Designing a minibinder against a bacterial pyrophosphokinase

The target is 2-amino-4-hydroxy-6-hydroxymethyldihydropteridine pyrophosphokinase from Bacteroidota, an enzyme of folate biosynthesis.

Target sequence: MADKISHTVFLSLGSNLGDRIGAIGRAYEEIEKRIGKIISRSAFYLSEPEGFESENSFVNSVCKVVTDLLPYKLLEETRQIEKELGRCGKSIDGRYADRIIDIDMLMYDSRIIEDQLLTVPHPRFHLRGFVLVPFAEISPDTVHPVQGKTILVLRNELREPTGVHPIR

Starting binder, 70 residues: MLTEEEKQFLLALFIVAEEYGIDNKELDEFVKKYEKKGKLGKTKEEREKFMKDVKEFIEKRLKELKEKNQ

The structures and the binding outcomes in this text are all computed predictions; none has been measured.

The first design carries N24M + K32R, both on the binder's second helix. In the starting binder, Asn24 rests against the target's Tyr72, while Lys32 makes only slight contact with the target's Gln116. Scored against the starting binder, the N24M + K32R design is predicted to be beneficial. Met24 still sits against Tyr72, and Arg32 has no lasting contact with the target. A likely reason is that methionine offers the aromatic ring of Tyr72 a larger, less polar surface than asparagine does, although the two edits came together and neither can be credited alone. This design becomes the reference.

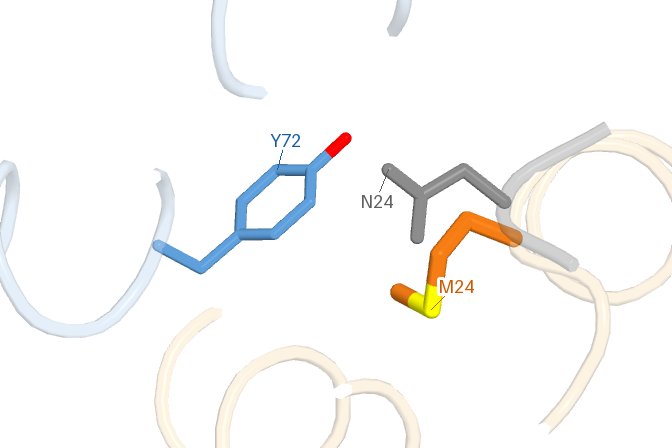
Close-up of N24M beside the target's Tyr72, with the old side chain in gray, the new one in orange and the target residue in blue. Throughout, dashed lines are the polar contacts of just the one model drawn; a bond that most other predictions lack is treated as absent in the text.

The next design makes one edit, F14D, on the first helix. Phe14 of the binder touches two target residues, Tyr72 and Leu117. On evaluation, this design is predicted to bind far more weakly than the reference. The model no longer settles on a trustworthy placement of the binder, so there are no new contacts to read. Aspartate is smaller than phenylalanine and carries a negative charge, which probably suits a site lined by an aromatic ring and a leucine poorly. The reference is unchanged.

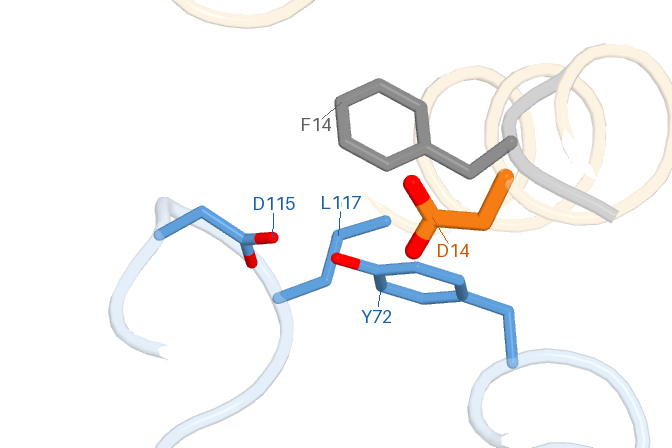
Close-up of F14D, laid onto the earlier design's pose, with the target's Tyr72, Asp115 and Leu117.

The following design combines E18Q on the first helix with D28E on the second. Glu18 touches the target's Leu70 and Tyr72, and its side chain hydrogen-bonds to the backbone of Tyr72. Asp28 lies close to the target's Asp115, a residue of the same charge. For the E18Q + D28E design, the predicted binding affinity declines sharply. Again the binder's position cannot be predicted with confidence. The first edit removes a negative charge and the second keeps one on a longer side chain, but nothing here shows which of them does the damage. The reference stays as it was.

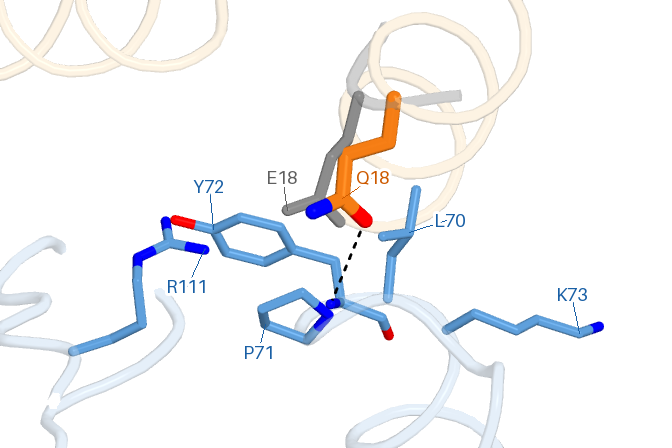
Close-up of E18Q with the target's Leu70, Pro71, Tyr72, Lys73 and Arg111.

Next comes F14Y, a single edit. Phe14 in the reference still touches the target's Tyr72 and Leu117. Scored against the reference, the F14Y design is predicted to be beneficial. Tyr14 keeps both contacts. Tyrosine retains the aromatic ring and adds a hydroxyl group, so that group presumably accounts for the gain, though the contacts do not show how. F14Y is carried forward, and the reference now has Tyr14, Met24 and Arg32.

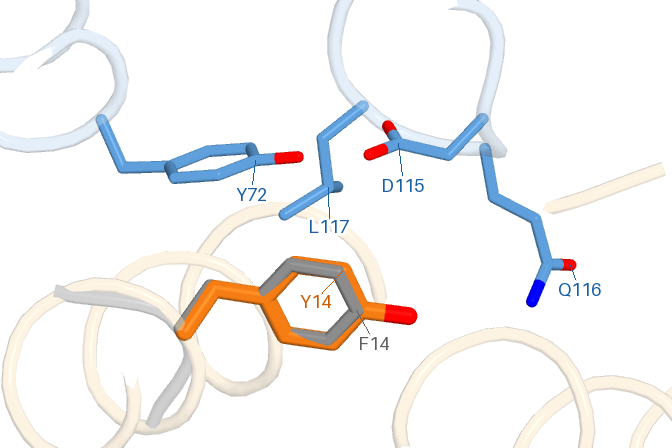
Close-up of F14Y with the target's Tyr72, Asp115, Gln116 and Leu117.

The next design pairs L2I with Y14E. Leu2 lies in the loop before the first helix and only grazes the target's Gln116, whereas Tyr14 touches Tyr72 and Leu117. On evaluation, this binder is expected to bind far more weakly than the reference. No dependable pose comes out of the prediction. The edits were made together, but F14D, tested alone, gave a similar result, so a negative charge at position 14 is the more likely cause. The reference is kept.

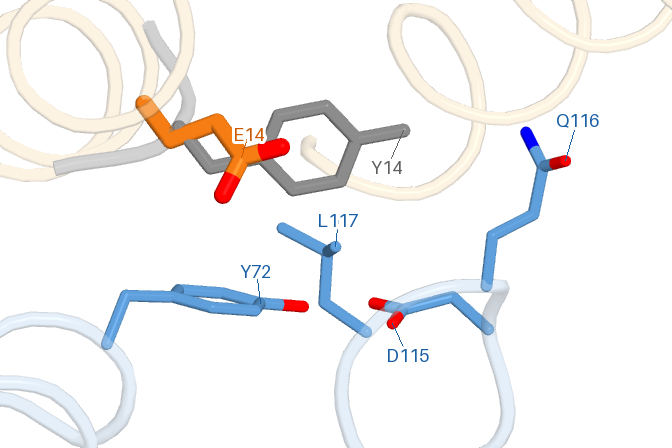
Close-up of Y14E, laid onto the earlier design's pose, with the target's Tyr72, Asp115, Gln116 and Leu117.

The next design has the single edit L10I. Leu10, on the first helix, rests against the target's Leu117. For the L10I design, the predicted binding affinity holds steady. Ile10 rests against Leu117 just as Leu10 did. The two side chains are equal in size and both nonpolar, which probably explains why the swap matters so little. The edit is not carried forward.

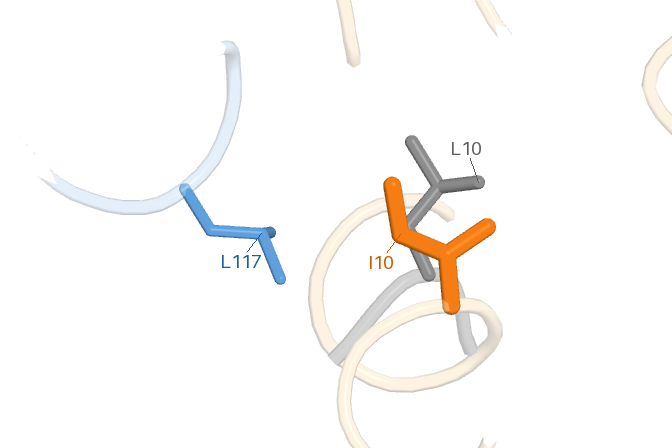
Close-up of L10I with the target's Leu117.

The next design tests I15D, again alone. Ile15 on the first helix touches the target's Tyr72, Lys73 and Glu76. Scored against the reference, the I15D design is predicted to be strongly detrimental. The model loses its confident placement of the binder. Aspartate replaces a nonpolar side chain with a shorter, charged one, and this position probably depends on nonpolar contact. The reference does not change.

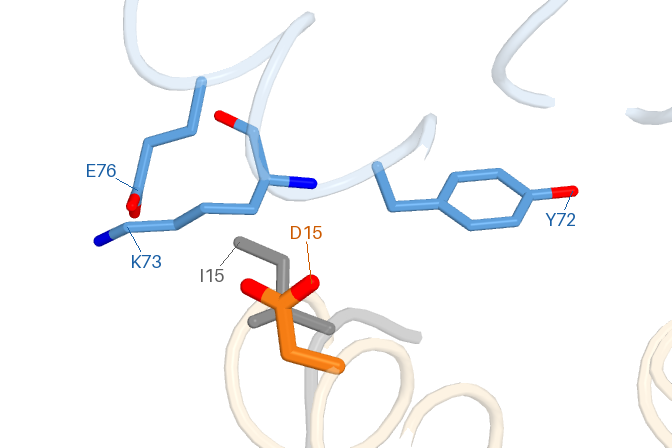
Close-up of I15D, laid onto the earlier design's pose, with the target's Tyr72, Lys73 and Glu76.

Three edits follow in one design: L11E + M24P + K37N. Leu11 on the first helix touches the target's Tyr72, Glu76 and Leu117. Met24 touches Tyr72, and Lys37, farther along the second helix, has no lasting contact with the target. On evaluation, this design is predicted to bind far more weakly than the reference. There is no reliable pose to examine. Glu11 would bring a negative charge to a position that neighbors the target's own Glu76, which may well hurt, but proline is also a poor fit within a helix, and the design cannot tell these effects apart. The reference stays.

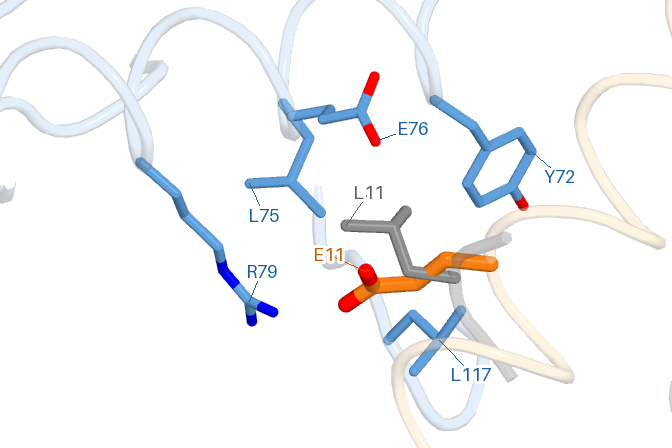
Close-up of L11E, laid onto the earlier design's pose, with the target's Tyr72, Leu75, Glu76, Arg79 and Leu117.

The next design is Y14F + R32K. Tyr14 touches the target's Tyr72 and Leu117, and Arg32, in the current reference, touches Gln116. For the Y14F + R32K design, the predicted binding affinity declines, plainly but not drastically. Phe14 keeps both of its predecessor's contacts. Lys32 loses Gln116 and only brushes the target's Glu114, and the binder's Asp28 no longer touches Asp115. Losing the tyrosine hydroxyl may contribute, in keeping with the gain from F14Y, but R32K could be equally responsible. The reference is retained.

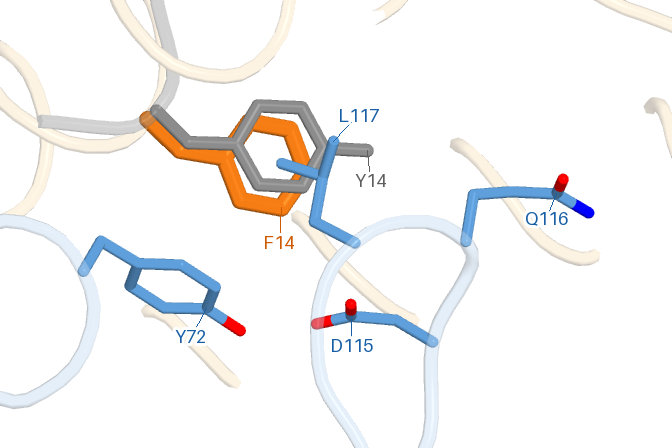
Close-up of Y14F with the target's Tyr72, Asp115, Gln116 and Leu117.

The next design changes two residues of the second helix, D28H + R32T. Asp28 touches the target's Asp115 despite their like charges, and its side chain hydrogen-bonds to the backbone of Gln116. Arg32 touches Gln116 as well. Scored against the reference, the D28H + R32T design is predicted to be inconsequential. His28 makes only slight contact with Glu114 and Asp115, Thr32 has no lasting contact, and the binder's Leu40 now touches Gln116. Removing the like charge beside Asp115 may offset the lost hydrogen bond, though this is only an inference. Neither edit is carried forward.

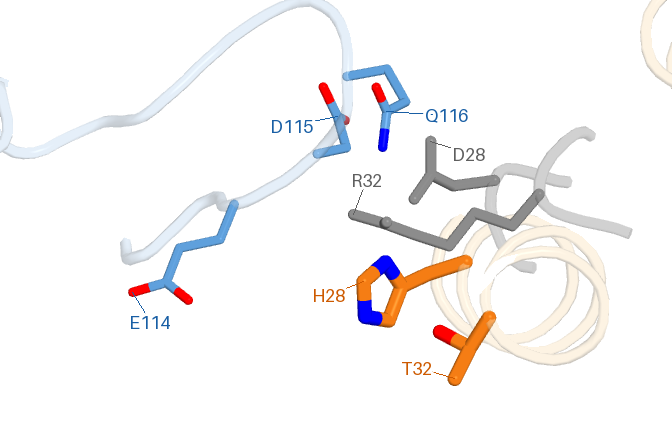
Close-up of D28H and R32T with the target's Glu114, Asp115 and Gln116.

The next design joins E18A + E19Y + R32F. Glu18 now touches the target's Leu70, Pro71 and Tyr72, and its side chain still hydrogen-bonds to the backbone of Tyr72. Its neighbor Glu19 only skims Leu70, and Arg32 touches Gln116. On evaluation, this binder is predicted to bind far more weakly than the reference. The predicted position of the binder is too uncertain to interpret. Alanine is small and its side chain cannot form the hydrogen bond that Glu18 made, a plausible cause, but the other two edits may share the blame. The reference remains in place.

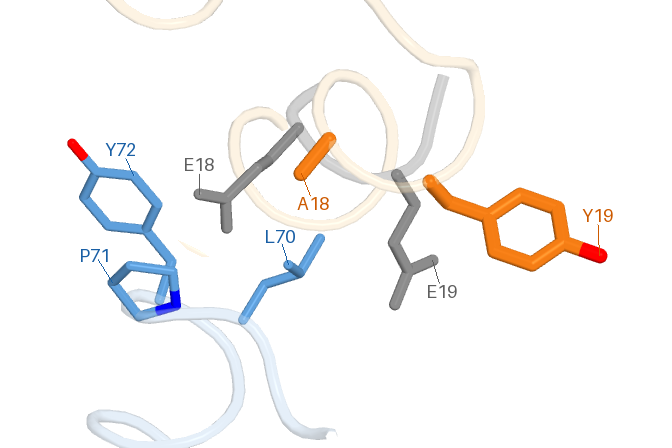
Close-up of E18A and E19Y with the target's Leu70, Pro71 and Tyr72.

The next design isolates position 18 with E18K. The residue replaced is the same Glu18, touching Leu70, Pro71 and Tyr72 and hydrogen-bonded to the backbone of Tyr72. For the E18K design, the predicted binding affinity declines sharply. The model offers no pose it can stand behind. Lysine reverses the charge at this position, and with no other edit present, that reversal is the likely cause. The reference is unchanged.

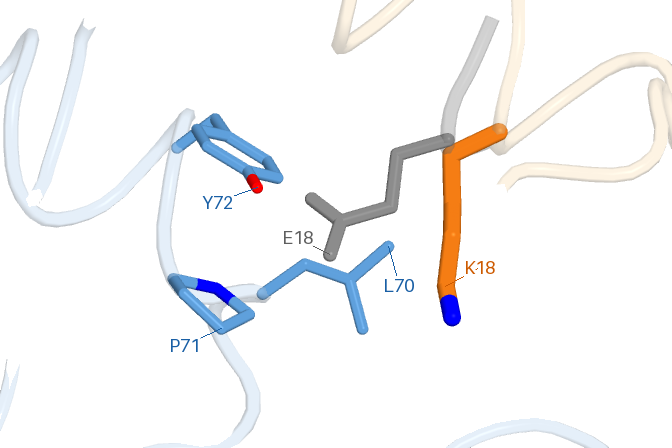
Close-up of E18K with the target's Leu70, Pro71 and Tyr72.

The next design is I15K + R32K. Ile15 touches the target's Tyr72, Lys73 and Glu76, and Arg32 touches Gln116. Scored against the reference, the I15K + R32K design is predicted to be strongly detrimental. This time there are contacts to read. Lys15 forms a salt bridge with Glu76 and touches Lys73, whose like charge is close by, but it no longer touches Tyr72. Lys32 only brushes Glu114, and Asp28 loses Asp115. The salt bridge apparently does not make up for the lost nonpolar side chain, though R32K may add to the decline. The reference is kept.

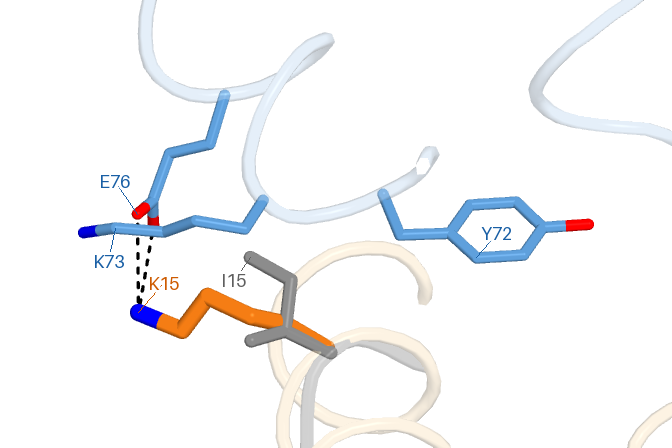
Close-up of I15K with the target's Tyr72, Lys73 and Glu76.

The next design makes three edits, I15V + E18D + E35T. Ile15 and Glu18 have the contacts already described, and Glu35, on the second helix, only grazes the target's Gln116. On evaluation, this design is predicted to bind more strongly than the reference. Val15 keeps all three of isoleucine's contacts. Asp18 still touches Leu70 and Tyr72, but its contact with Pro71 and its hydrogen bond are gone. Thr35 touches Gln116 and hydrogen-bonds to it, and the binder's Leu11 gains contact with Leu75. The new hydrogen bond between two polar residues may help, but the three edits cannot be separated. All three are carried forward into the new reference.

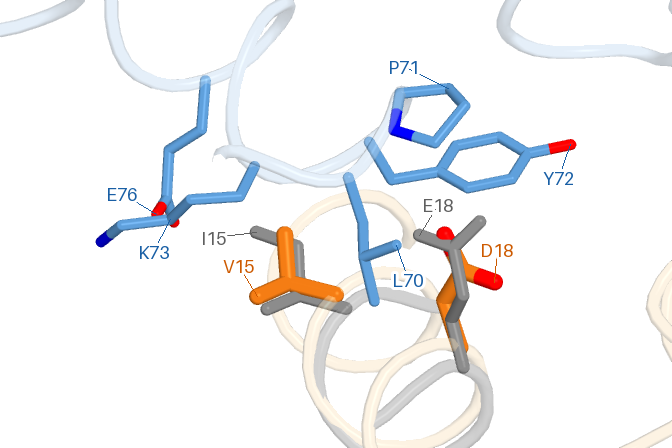
Close-up of I15V and E18D with the target's Leu70, Pro71, Tyr72, Lys73 and Glu76.

The next design is the single edit R32M. Arg32 touches the target's Gln116. For the R32M design, the predicted binding affinity holds steady. Met32 touches Gln116 too. Both side chains are long enough to reach it, so the positive charge of arginine seems to matter little here. The edit is not carried forward.

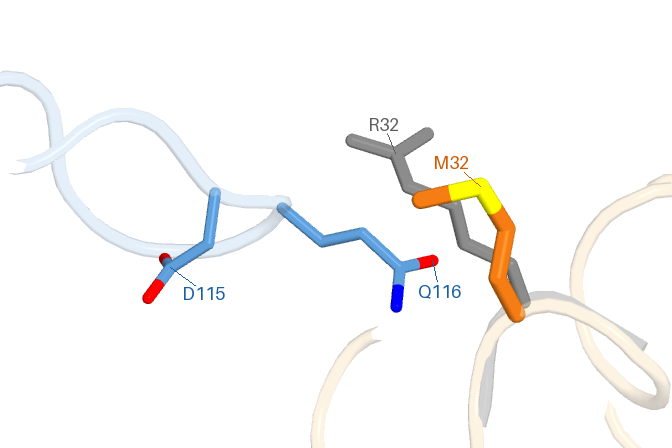
Close-up of R32M with the target's Asp115 and Gln116.

The next design combines L11T + Y14F + V31N. Leu11 touches the target's Tyr72, Leu75, Glu76 and Leu117, Tyr14 touches Tyr72 and Leu117, and Val31 on the second helix only skims Gln116. Scored against the reference, the L11T + Y14F + V31N design is predicted to be strongly detrimental. The binder cannot be placed with confidence. Threonine is smaller and more polar than leucine, so L11T probably gives up nonpolar contact, but the design does not isolate it. The reference stands.

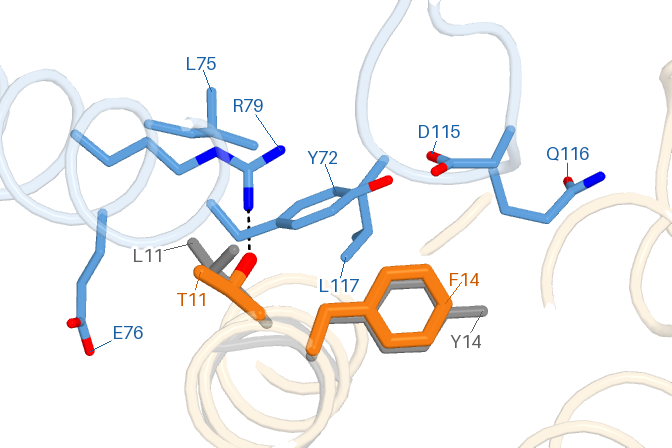
Close-up of L11T and Y14F with the target's Tyr72, Leu75, Glu76, Arg79, Asp115, Gln116 and Leu117.

With every design now described, the overall best is the one carrying F14Y, I15V, E18D, N24M, K32R and E35T. It is predicted to bind far more strongly than the starting binder, with a confidently modelled interface.

Final binder: MLTEEEKQFLLALYVVADEYGIDMKELDEFVRKYTKKGKLGKTKEEREKFMKDVKEFIEKRLKELKEKNQ

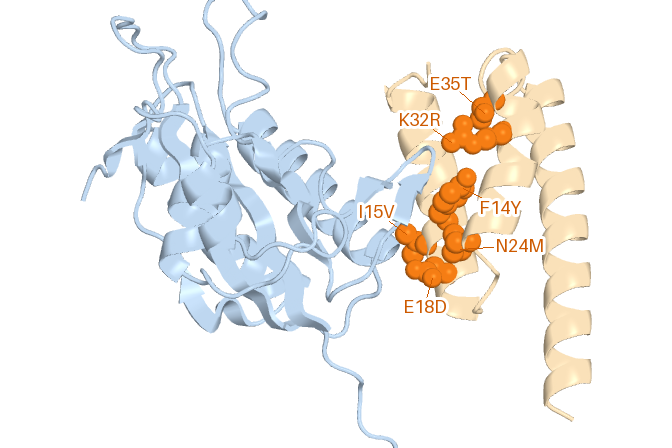
The whole final complex, with the target in pale blue, the binder in pale orange and the side chains that differ from the start shown as orange spheres.

What does this target want from a binder? The predictions favor a first helix that sets a mostly nonpolar face against the target's Tyr72, Leu75 and Leu117. Position 14 wants an aromatic side chain, with tyrosine ahead of phenylalanine, and an acid there should be avoided. Position 10 accepts leucine or isoleucine equally. Position 15 wants a branched nonpolar residue, isoleucine or valine; aspartate fails there on its own, and lysine fails alongside another edit. Leucine is the safe choice at position 11, since glutamate and threonine both appear in designs predicted to be much weaker, though never alone.

Position 18, beside the target's Leu70 and Tyr72, favors an acid. Glutamate serves well, and aspartate is part of an improved combination. Lysine is clearly disfavored, while glutamine and alanine are suspect because they appear only in failed combinations.

The second helix deals with Tyr72 at one end and the more polar Asp115 and Gln116 farther along. Methionine at position 24 looks better than asparagine, although it arrived together with K32R, and proline there is best avoided. Aspartate at position 28 is a sound choice because it hydrogen-bonds to Gln116, even with Asp115 close by; histidine was tolerated together with R32T. Position 32 is forgiving: arginine and methionine are predicted to be equivalent, while lysine appears only in weaker combinations. Threonine at position 35 is promising for its hydrogen bond to Gln116, but its own share of the gain remains untested.